Engineer: Which part of the target does this binder cover?

Analyst: One face of a WGR domain-containing protein from a Candidatus Woesearchaeota archaeon. The surface is mostly strands with greasy side chains, broken up by a few polar and positively charged ones, and a proline-rich loop lies alongside. Every structure and binding effect discussed here comes from computation; none has been measured.

Engineer: Here are the two chains.
Target: MPLPSASPPHNLLPFVIFTYSIENLSKTDKVRFYYAIKGRDGKSGIVKEWNIQQLGRAVLLVPESHEHDVRAFLEHWKSAFESRRVWTVGQ
Starting binder: EKYIPLFFEEGDTFNFLYFKKENGEWKIVADFSFKKGDKKEKKDLFKYFVKNGSDEEAEIIFKIFLQ

Predicted complex (target, then binder):
Amino acid sequence: MPLPSASPPHNLLPFVIFTYSIENLSKTDKVRFYYAIKGRDGKSGIVKEWNIQQLGRAVLLVPESHEHDVRAFLEHWKSAFESRRVWTVGQ
Amino acid sequence: EKYIPLFFEEGDTFNFLYFKKENGEWKIVADFSFKKGDKKEKKDLFKYFVKNGSDEEAEIIFKIFLQ
Repeated sequence: MPLPSASPPHNLLPFVIFTYSIENLSKTDKVRFYYAIKGRDGKSGIVKEWNIQQLGRAVLLVPESHEHDVRAFLEHWKSAFESRRVWTVGQ
Repeated sequence: EKYIPLFFEEGDTFNFLYFKKENGEWKIVADFSFKKGDKKEKKDLFKYFVKNGSDEEAEIIFKIFLQ
């Protein structure tokens, strides 16, 4: 339902999309990378710690406050990556 | 169902991606690109959100693109 004239305030917040590749990692390092991302149970790791939404296999939606953390993480693993600033609703 | 709208600019083009979580996976269910000042595409985007999004998302689209 549109609210053209009496709209309440909205939360449009900055996020960063990271896309990355780990094809250069050994099989063992790929496993370790996956555990660092989501933990051994698939529900922990940096995704949980930094409130990241994994939008695809190698696509992370990261709050702006954790952009530096994710960038450092990917650089530590020597992952090739690209990033782009986007906006979305908060939560 | 949960949805995540993403907005970003590239030059004079606004881009919109809309993700929906289906069966535990995020899927892109809408992908709009429009030049600044293209009112037809903005209206199509707004109509899409009125039908498929939340009231909050429709409000945000209205404020960004139709004001």
What holds them together at the outset?

Analyst: Mainly the binder's first strand. Its Ile4 packs on the target's Gln53 and Leu61, Leu6 on Ile17, Leu61 and Thr88, Phe7 on Leu12 and Trp87, and Phe8 on Arg84 and Val86. Phe7 also pairs backbone to backbone with Trp87, and Glu10 forms a salt bridge with Arg84. From neighbouring strands, the binder's Phe19 and Trp26 both pack on Leu55. Its second helix adds Ile60 and Ile64 against Leu12. This is the first baseline.

Engineer: Start with the second helix. Up, down, or flat: binding after F65M?

Analyst: Flat, by prediction, so the baseline stays. Phe65 has no steady contact with the target, and Met65 only grazes Met1. One greasy side chain replaces another where little is at stake, which probably explains the result.

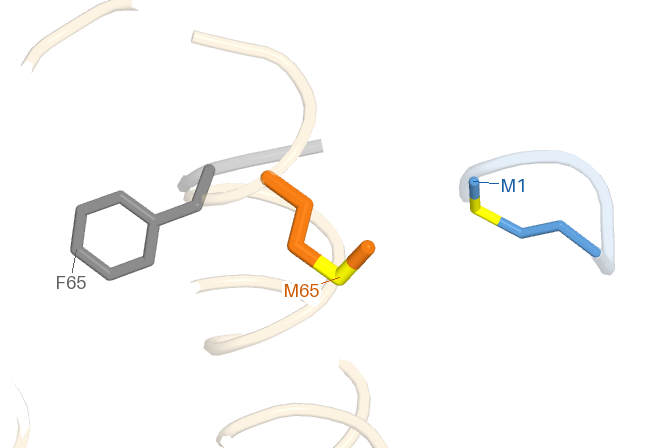
F65M, with the old side chain in gray, the new one in orange and the target's Met1 in blue. The close-ups each come from a single predicted structure, whose polar contacts are dashed; the text goes by what most predictions agree on, which may be fewer bonds.

Engineer: Next come a first-strand swap and a loop swap together. What's the verdict on P5N with V50F?

Analyst: Favourable: predicted binding improves, and this mutant becomes the baseline. The contacts don't explain why. Pro5 makes a backbone hydrogen bond to the target's Thr88 and packs on Val89, whereas Asn5 only lightly touches Trp87, Thr88 and Val89. Phe50 finds no steady contact. Phe7 does gain packing on Val89, but the two swaps can't be separated.

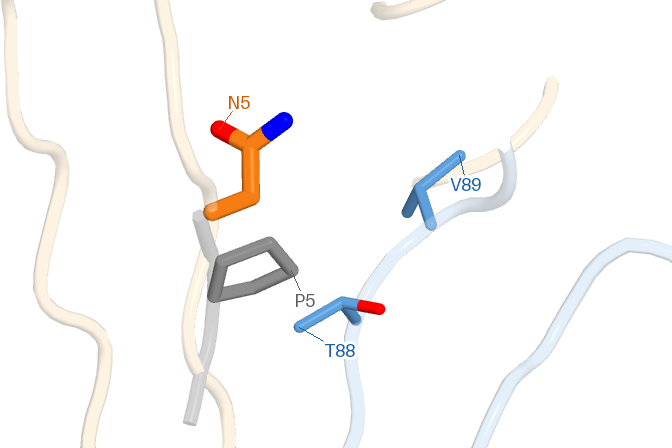
P5N, shown with the target's Thr88 and Val89.

Engineer: Now three swaps along the first strand. If the binder carried N5K, L6R and F8W, would its binding to the target get stronger?

Analyst: No, the prediction is that it would weaken, by a large margin. The baseline stands. Leu6 packs on the target's Ile17 and Leu61, and Phe8 on Arg84 and Val86; Asn5 makes only light contact. With all three replaced, the model can't place the binder reliably, so there are no new contacts to read. A likely contributor is Arg6, which puts a charge where a greasy side chain was packed, though no single swap can be blamed.

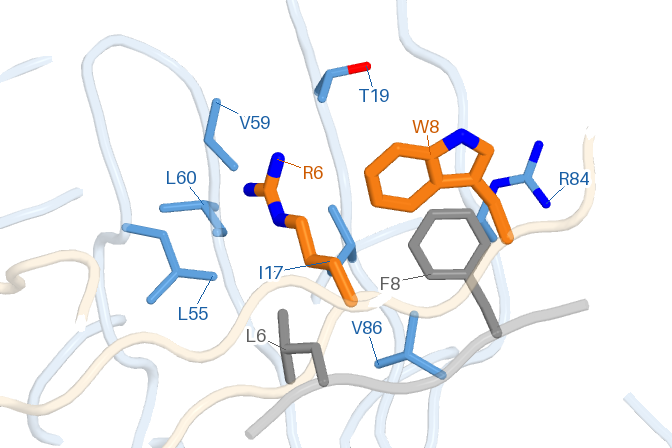
L6R and F8W laid onto the earlier design's pose, with target residues including Ile17, Leu55, Arg84 and Val86.

Engineer: Back to the second helix. Up, down, or flat: binding after I60G and I64F?

Analyst: Up, according to the prediction, and the mutant becomes the baseline. Ile60 packs on the target's Val89, while Gly60 hardly meets Pro9. Ile64 packs on Leu12 alone; Phe64 covers Ser7, Pro8, Pro9 and Leu12. The pose shifts too, bringing the binder's Phe50 onto Val89 and Phe65 onto Trp87, while Glu10 stops packing on Arg84 but keeps its salt bridge. The broader aromatic contact at 64 may well help, but the pair was tried only together.

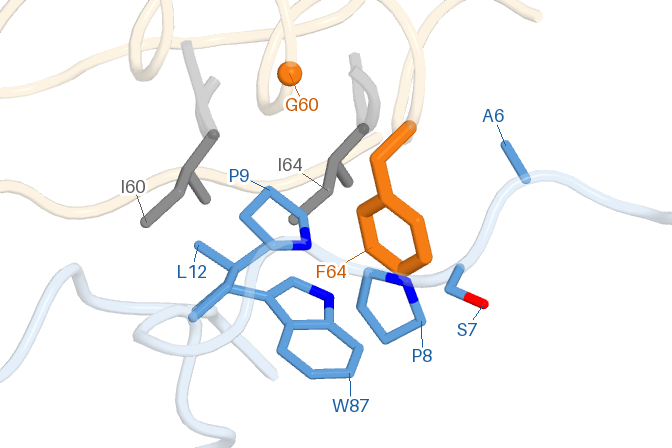
I60G and I64F, with the old binder laid onto the new pose and the target's Ser7, Pro8, Pro9, Leu12 and Trp87 among the residues drawn.

Engineer: What's the verdict on L6Y, F7Y and E10L, all in the first strand?

Analyst: Unfavourable, with much weaker binding predicted. The baseline is unchanged. Leu6 sits on the target's Ile17 and Leu61. Phe7 packs on Leu12, Trp87 and Val89 and pairs with Trp87 through its backbone, and Glu10 holds the salt bridge to Arg84. The triple mutant has no dependable predicted pose. The tyrosines bring polar hydroxyls into greasy contacts, and Leu10 can't make a salt bridge; either could contribute, but the swaps aren't separated.

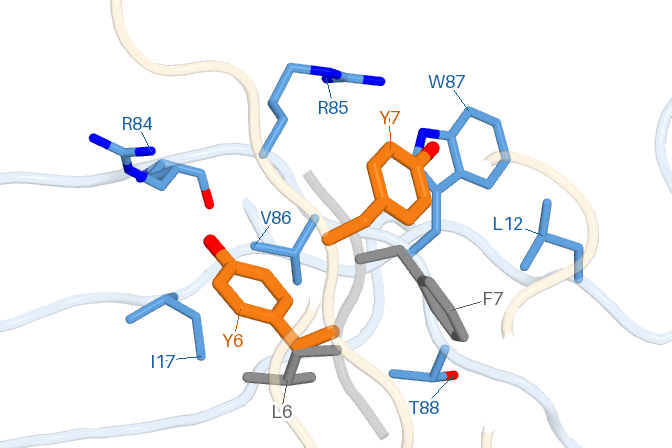
L6Y and F7Y laid onto the earlier design's pose, with target residues including Leu12, Ile17, Val86 and Trp87.

Engineer: A single swap near the end of that strand: if the binder carried E9P, would its binding to the target get stronger?

Analyst: Yes, it is predicted to get stronger, and E9P joins the baseline. Glu9 has no steady contact, whereas Pro9 packs on the target's Trp87. Glu10 loses its salt bridge with Arg84, yet the outcome still improves. Since this swap is alone, the gain belongs to it, and the likely reason is the new greasy contact with a large aromatic residue.

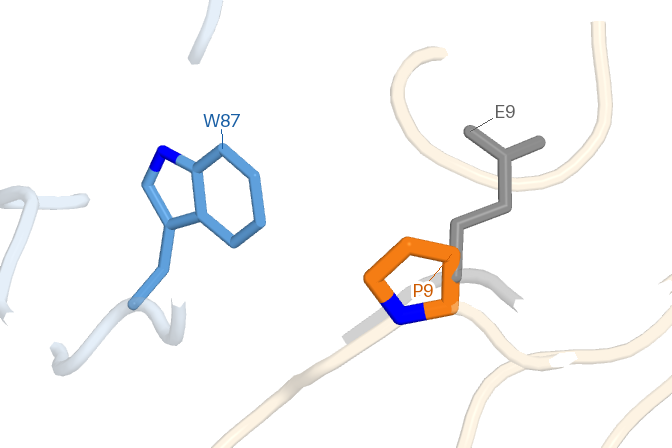
E9P, shown with the target's Trp87.

Engineer: Up, down, or flat: binding after F7L and F64K?

Analyst: Down, and far down, in the prediction. The baseline holds. Leu7 keeps the backbone pairing with Trp87 but loses the side-chain packing on Leu12, Trp87 and Val89. Phe64 now covers the target's Ala6, Ser7, Pro8, Pro9, Leu12 and Trp87; Lys64 has no steady contact. Glu10 regains its salt bridge with Arg84, and Glu57 drops a hydrogen bond to Asn11. Swapping a broad greasy contact for a charged chain is a plausible cause, though Leu7 may share it.

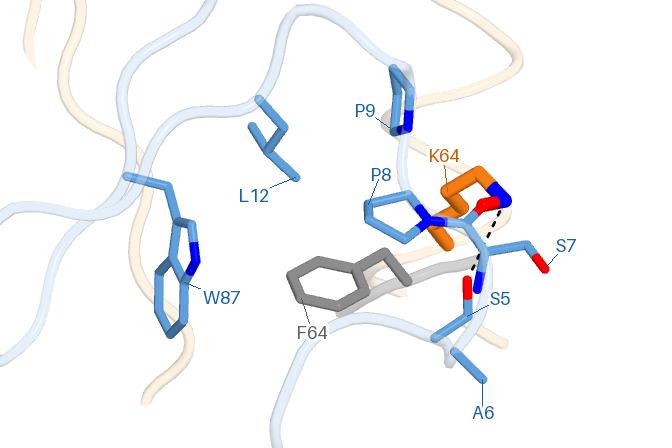
F64K, with target residues including Ser7, Pro8, Pro9, Leu12 and Trp87.

Engineer: What's the verdict on W26Y, K63R and F64Y?

Analyst: Unfavourable, with weaker binding predicted, so the baseline remains. Tyr26 still packs on the target's Leu55 and adds a hydrogen bond to Gln53. Residue 63 has no steady contact as lysine or arginine. Tyr64 keeps most of the proline-rich contact and reaches Pro4, but no longer packs on Trp87. Glu10 again bridges to Arg84. That lost aromatic contact may matter, but the three swaps aren't isolated.

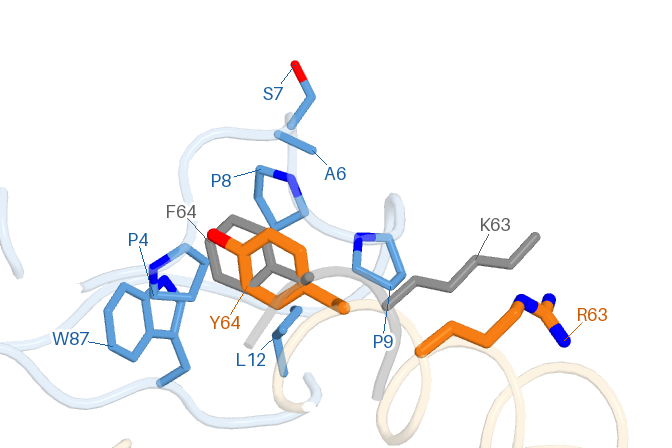
F64Y and K63R, with target residues including Pro4, Pro8, Pro9, Leu12 and Trp87.

Engineer: If the binder carried F7V, W26R and F65M, would its binding to the target get stronger?

Analyst: No, it is expected to weaken greatly. The baseline stays put. Phe7 packs on the target's Leu12, Trp87 and Val89, Trp26 on Leu55, and Phe65, since the pose shift, on Leu12 and Trp87. The mutant's predicted placement can't be trusted, so its contacts say nothing. Arg26 brings charge to a greasy contact, a reasonable suspect but not a proven one.

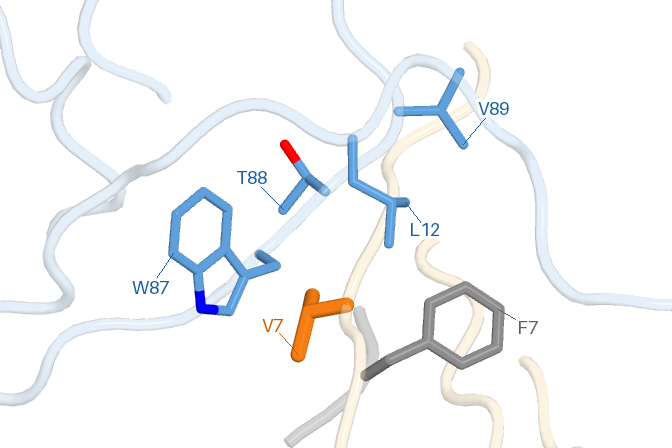
F7V, shown with the target's Leu12, Trp87, Thr88 and Val89.

Engineer: The same valine in different company, then. Up, down, or flat: binding after N5T, F7V and E10R?

Analyst: Flat, as predicted, and the baseline is kept. Asn5 bonds through its side chain to the backbone of the target's Val89; Thr5 bonds to it backbone to backbone, and both pack on Val89. Val7 keeps the backbone pairing and the packing on Trp87 and Val89, losing only Leu12. Arg10 has no steady contact, where Glu10 barely met Arg84. Elsewhere, Ile61 gains packing on Leu12 and Val89, Trp26 gains a hydrogen bond to Gln53, and Glu57 loses its bond to Asn11. Gains and losses may simply balance.

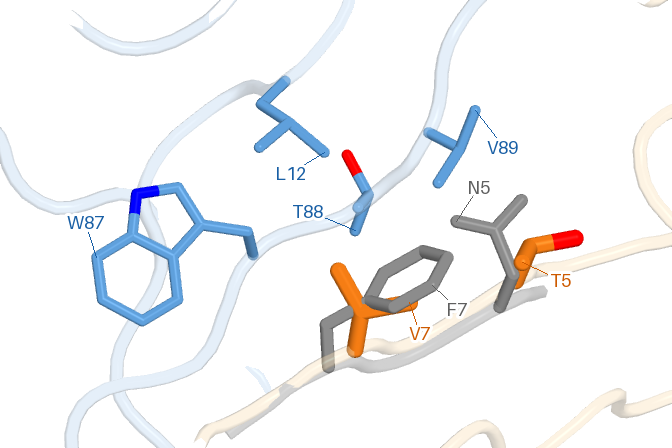
F7V and N5T, shown with the target's Leu12, Trp87, Thr88 and Val89.

Engineer: Two second-strand swaps: what's the verdict on N15A with E22I?

Analyst: Neutral. Predicted binding is unchanged, and so is the baseline. Neither position has a steady target contact before or after, which fits the result. Trp26 gains a hydrogen bond to the target's Gln53, without visible benefit.

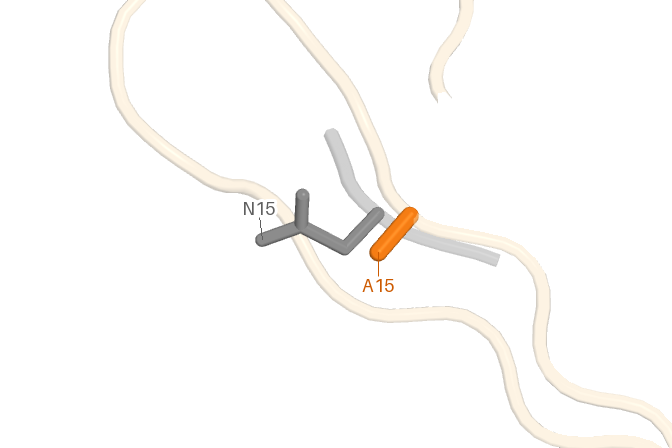
N15A, with no target residue close enough to be drawn.

Engineer: If the binder carried F8L and E57V, would its binding to the target get stronger?

Analyst: No, it is predicted to stay about the same, and the baseline doesn't move. Leu8 packs on the target's Arg84 and Val86 just as Phe8 does. Val57, on the second helix, gives up Glu57's hydrogen bond to Asn11, while Pro9 gains a backbone hydrogen bond to Arg84. Leucine is probably greasy enough to do phenylalanine's job here.

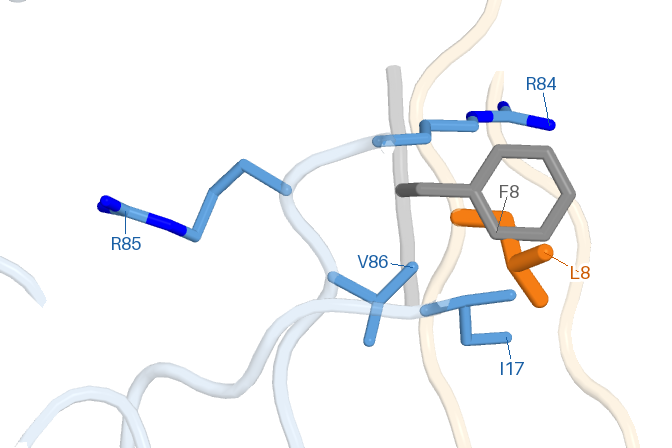
F8L, shown with the target's Ile17, Arg84, Arg85 and Val86.

Engineer: Up, down, or flat: binding after F7I, D44K and E56K?

Analyst: Down, the prediction says, leaving the baseline in place. Ile7 keeps the backbone pairing with Trp87 but not Phe7's packing on the target's Leu12, Trp87 and Val89. Residues 44 and 56, on the first and second helices, have no steady contact in either form. Glu10 recovers its salt bridge with Arg84, which doesn't rescue the mutant. The lost packing is the likeliest reason, though the two new lysines can't be ruled out.

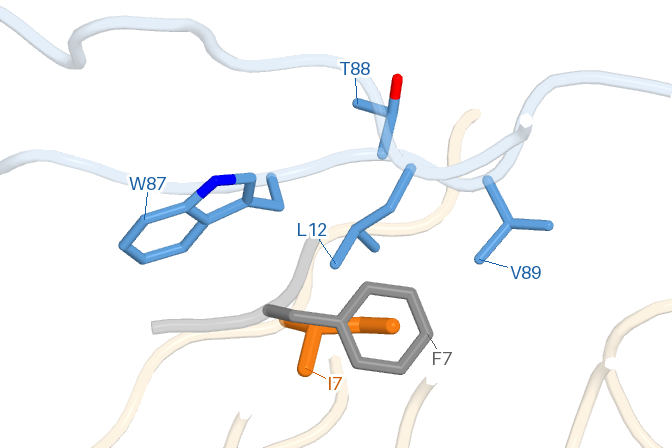
F7I, shown with the target's Leu12, Trp87, Thr88 and Val89.

Engineer: What's the verdict on N5Q with F8L?

Analyst: Neutral. Binding is predicted to hold steady, and the baseline carries on. Gln5 loses the side-chain bond to Val89's backbone and touches the target only lightly. Leu8 again packs on Arg84 and Val86. Pro9 gains a backbone hydrogen bond to Arg84, Glu10 a salt bridge to the same residue, and Trp26 a hydrogen bond to Gln53, while Glu57 loses its bond to Asn11. These changes may offset one another.

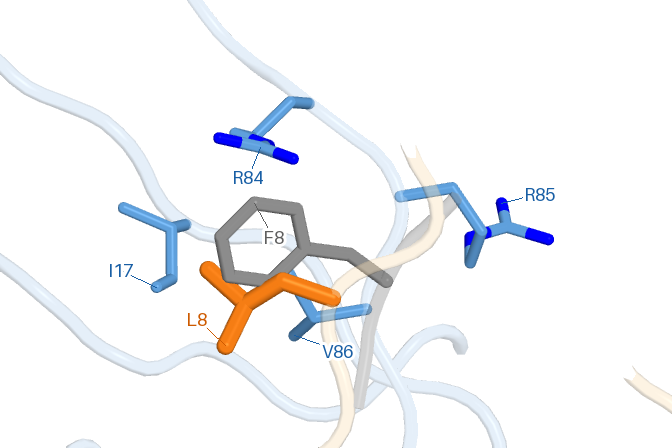
F8L, in the N5Q pairing, shown with the target's Ile17, Arg84, Arg85 and Val86.

Engineer: If the binder carried I4M, F8Y and W26V, would its binding to the target get stronger?

Analyst: No, it would weaken badly, on the prediction. The baseline survives. Ile4 packs on the target's Gln53 and Leu61, Phe8 on Arg84 and Val86, and Trp26 on Leu55. The mutant yields no trustworthy pose. Val26 is much smaller than tryptophan and may leave Leu55 poorly covered, but three contact positions change at once.

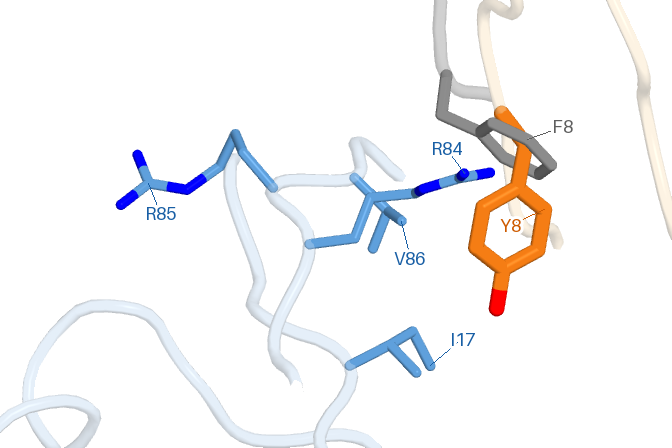
F8Y laid onto the earlier design's pose, with the target's Ile17, Arg84, Arg85 and Val86.

Engineer: One swap in the second strand. Up, down, or flat: binding after F19D?

Analyst: Down, by a large predicted margin, and the baseline is retained. Phe19 packs on the target's Leu55; with Asp19 the model loses any convincing pose. This swap is alone, so the loss is its own. The likely reason is that a small, charged side chain can't replace a large greasy one against leucine.

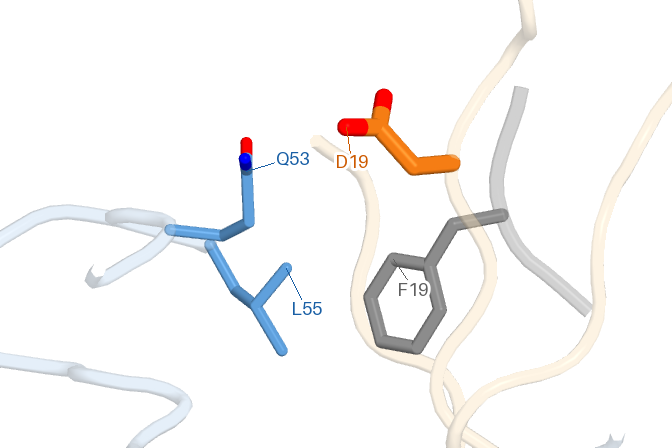
F19D laid onto the earlier design's pose, with the target's Gln53 and Leu55.

Engineer: What's the verdict on F7V, N52Q and G53L?

Analyst: Favourable: binding is predicted to improve, and this mutant becomes the baseline. Val7 keeps the pairing with Trp87 and the packing on Trp87 and Val89, without Leu12. In the loop, Gln52 brushes the target's Gln91, and Leu53 lightly meets Asn11 and Val89; neither original residue had a steady contact. Asn5 now packs on Thr88, and Ile61 on Leu12 and Val89, while Glu57 loses its bond to Asn11. The added greasy contact may help, but credit can't be divided among the swaps.

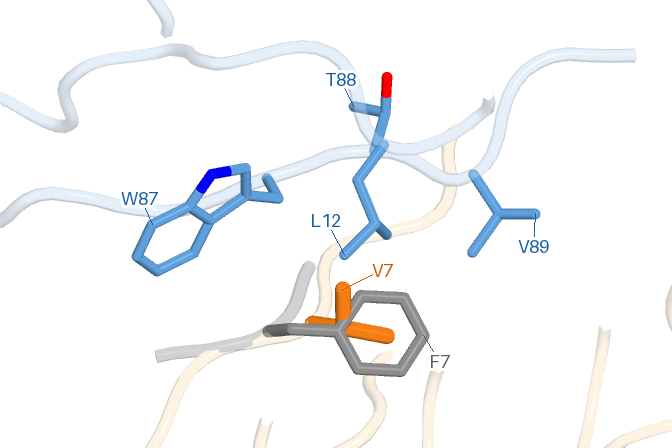
F7V, shown with the target's Leu12, Trp87, Thr88 and Val89.

Engineer: Which design stands best overall?

Analyst: This last one, predicted to bind far better than the start. It carries P5N, F7V, E9P, V50F, N52Q, G53L, I60G and I64F.
Final binder: EKYINLVFPEGDTFNFLYFKKENGEWKIVADFSFKKGDKKEKKDLFKYFFKQLSDEEAEGIFKFFLQ

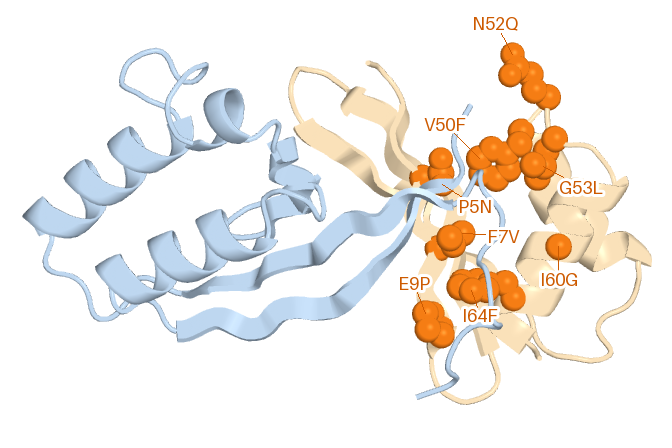
The whole final complex, target in pale blue and binder in pale orange, with side chains that differ from the start as orange spheres.

Engineer: So what does this target want from a binder?

Analyst: The predictions favor a greasy first strand. Ile4 and Leu6 cover the target's Leu61, and every mutant that changes either is much worse, though always alongside other swaps. Position 8 accepts phenylalanine or leucine over Arg84 and Val86; tryptophan and tyrosine appear only in failing combinations. At 7, valine can work while keeping the backbone pairing with Trp87. Leucine, isoleucine and tyrosine occur only in weaker mutants, never alone.

Position 5 tolerates asparagine, threonine or glutamine near Val89. Proline at 9, against Trp87, has the clearest support, as a single swap.

Around Leu55, the predictions favor large aromatics: keep Phe19, whose loss to aspartate is costly on its own, and preferably Trp26, whose replacements all sit in weaker combinations. On the second helix, Phe64 suits the proline-rich loop, Leu12 and Trp87; lysine and tyrosine there accompany losses.

Avoid putting charge into these greasy contacts. Don't chase polar bonds for their own sake, either: the Glu10 salt bridge with Arg84 and the Glu57 bond to Asn11 are both lost in mutants predicted to improve.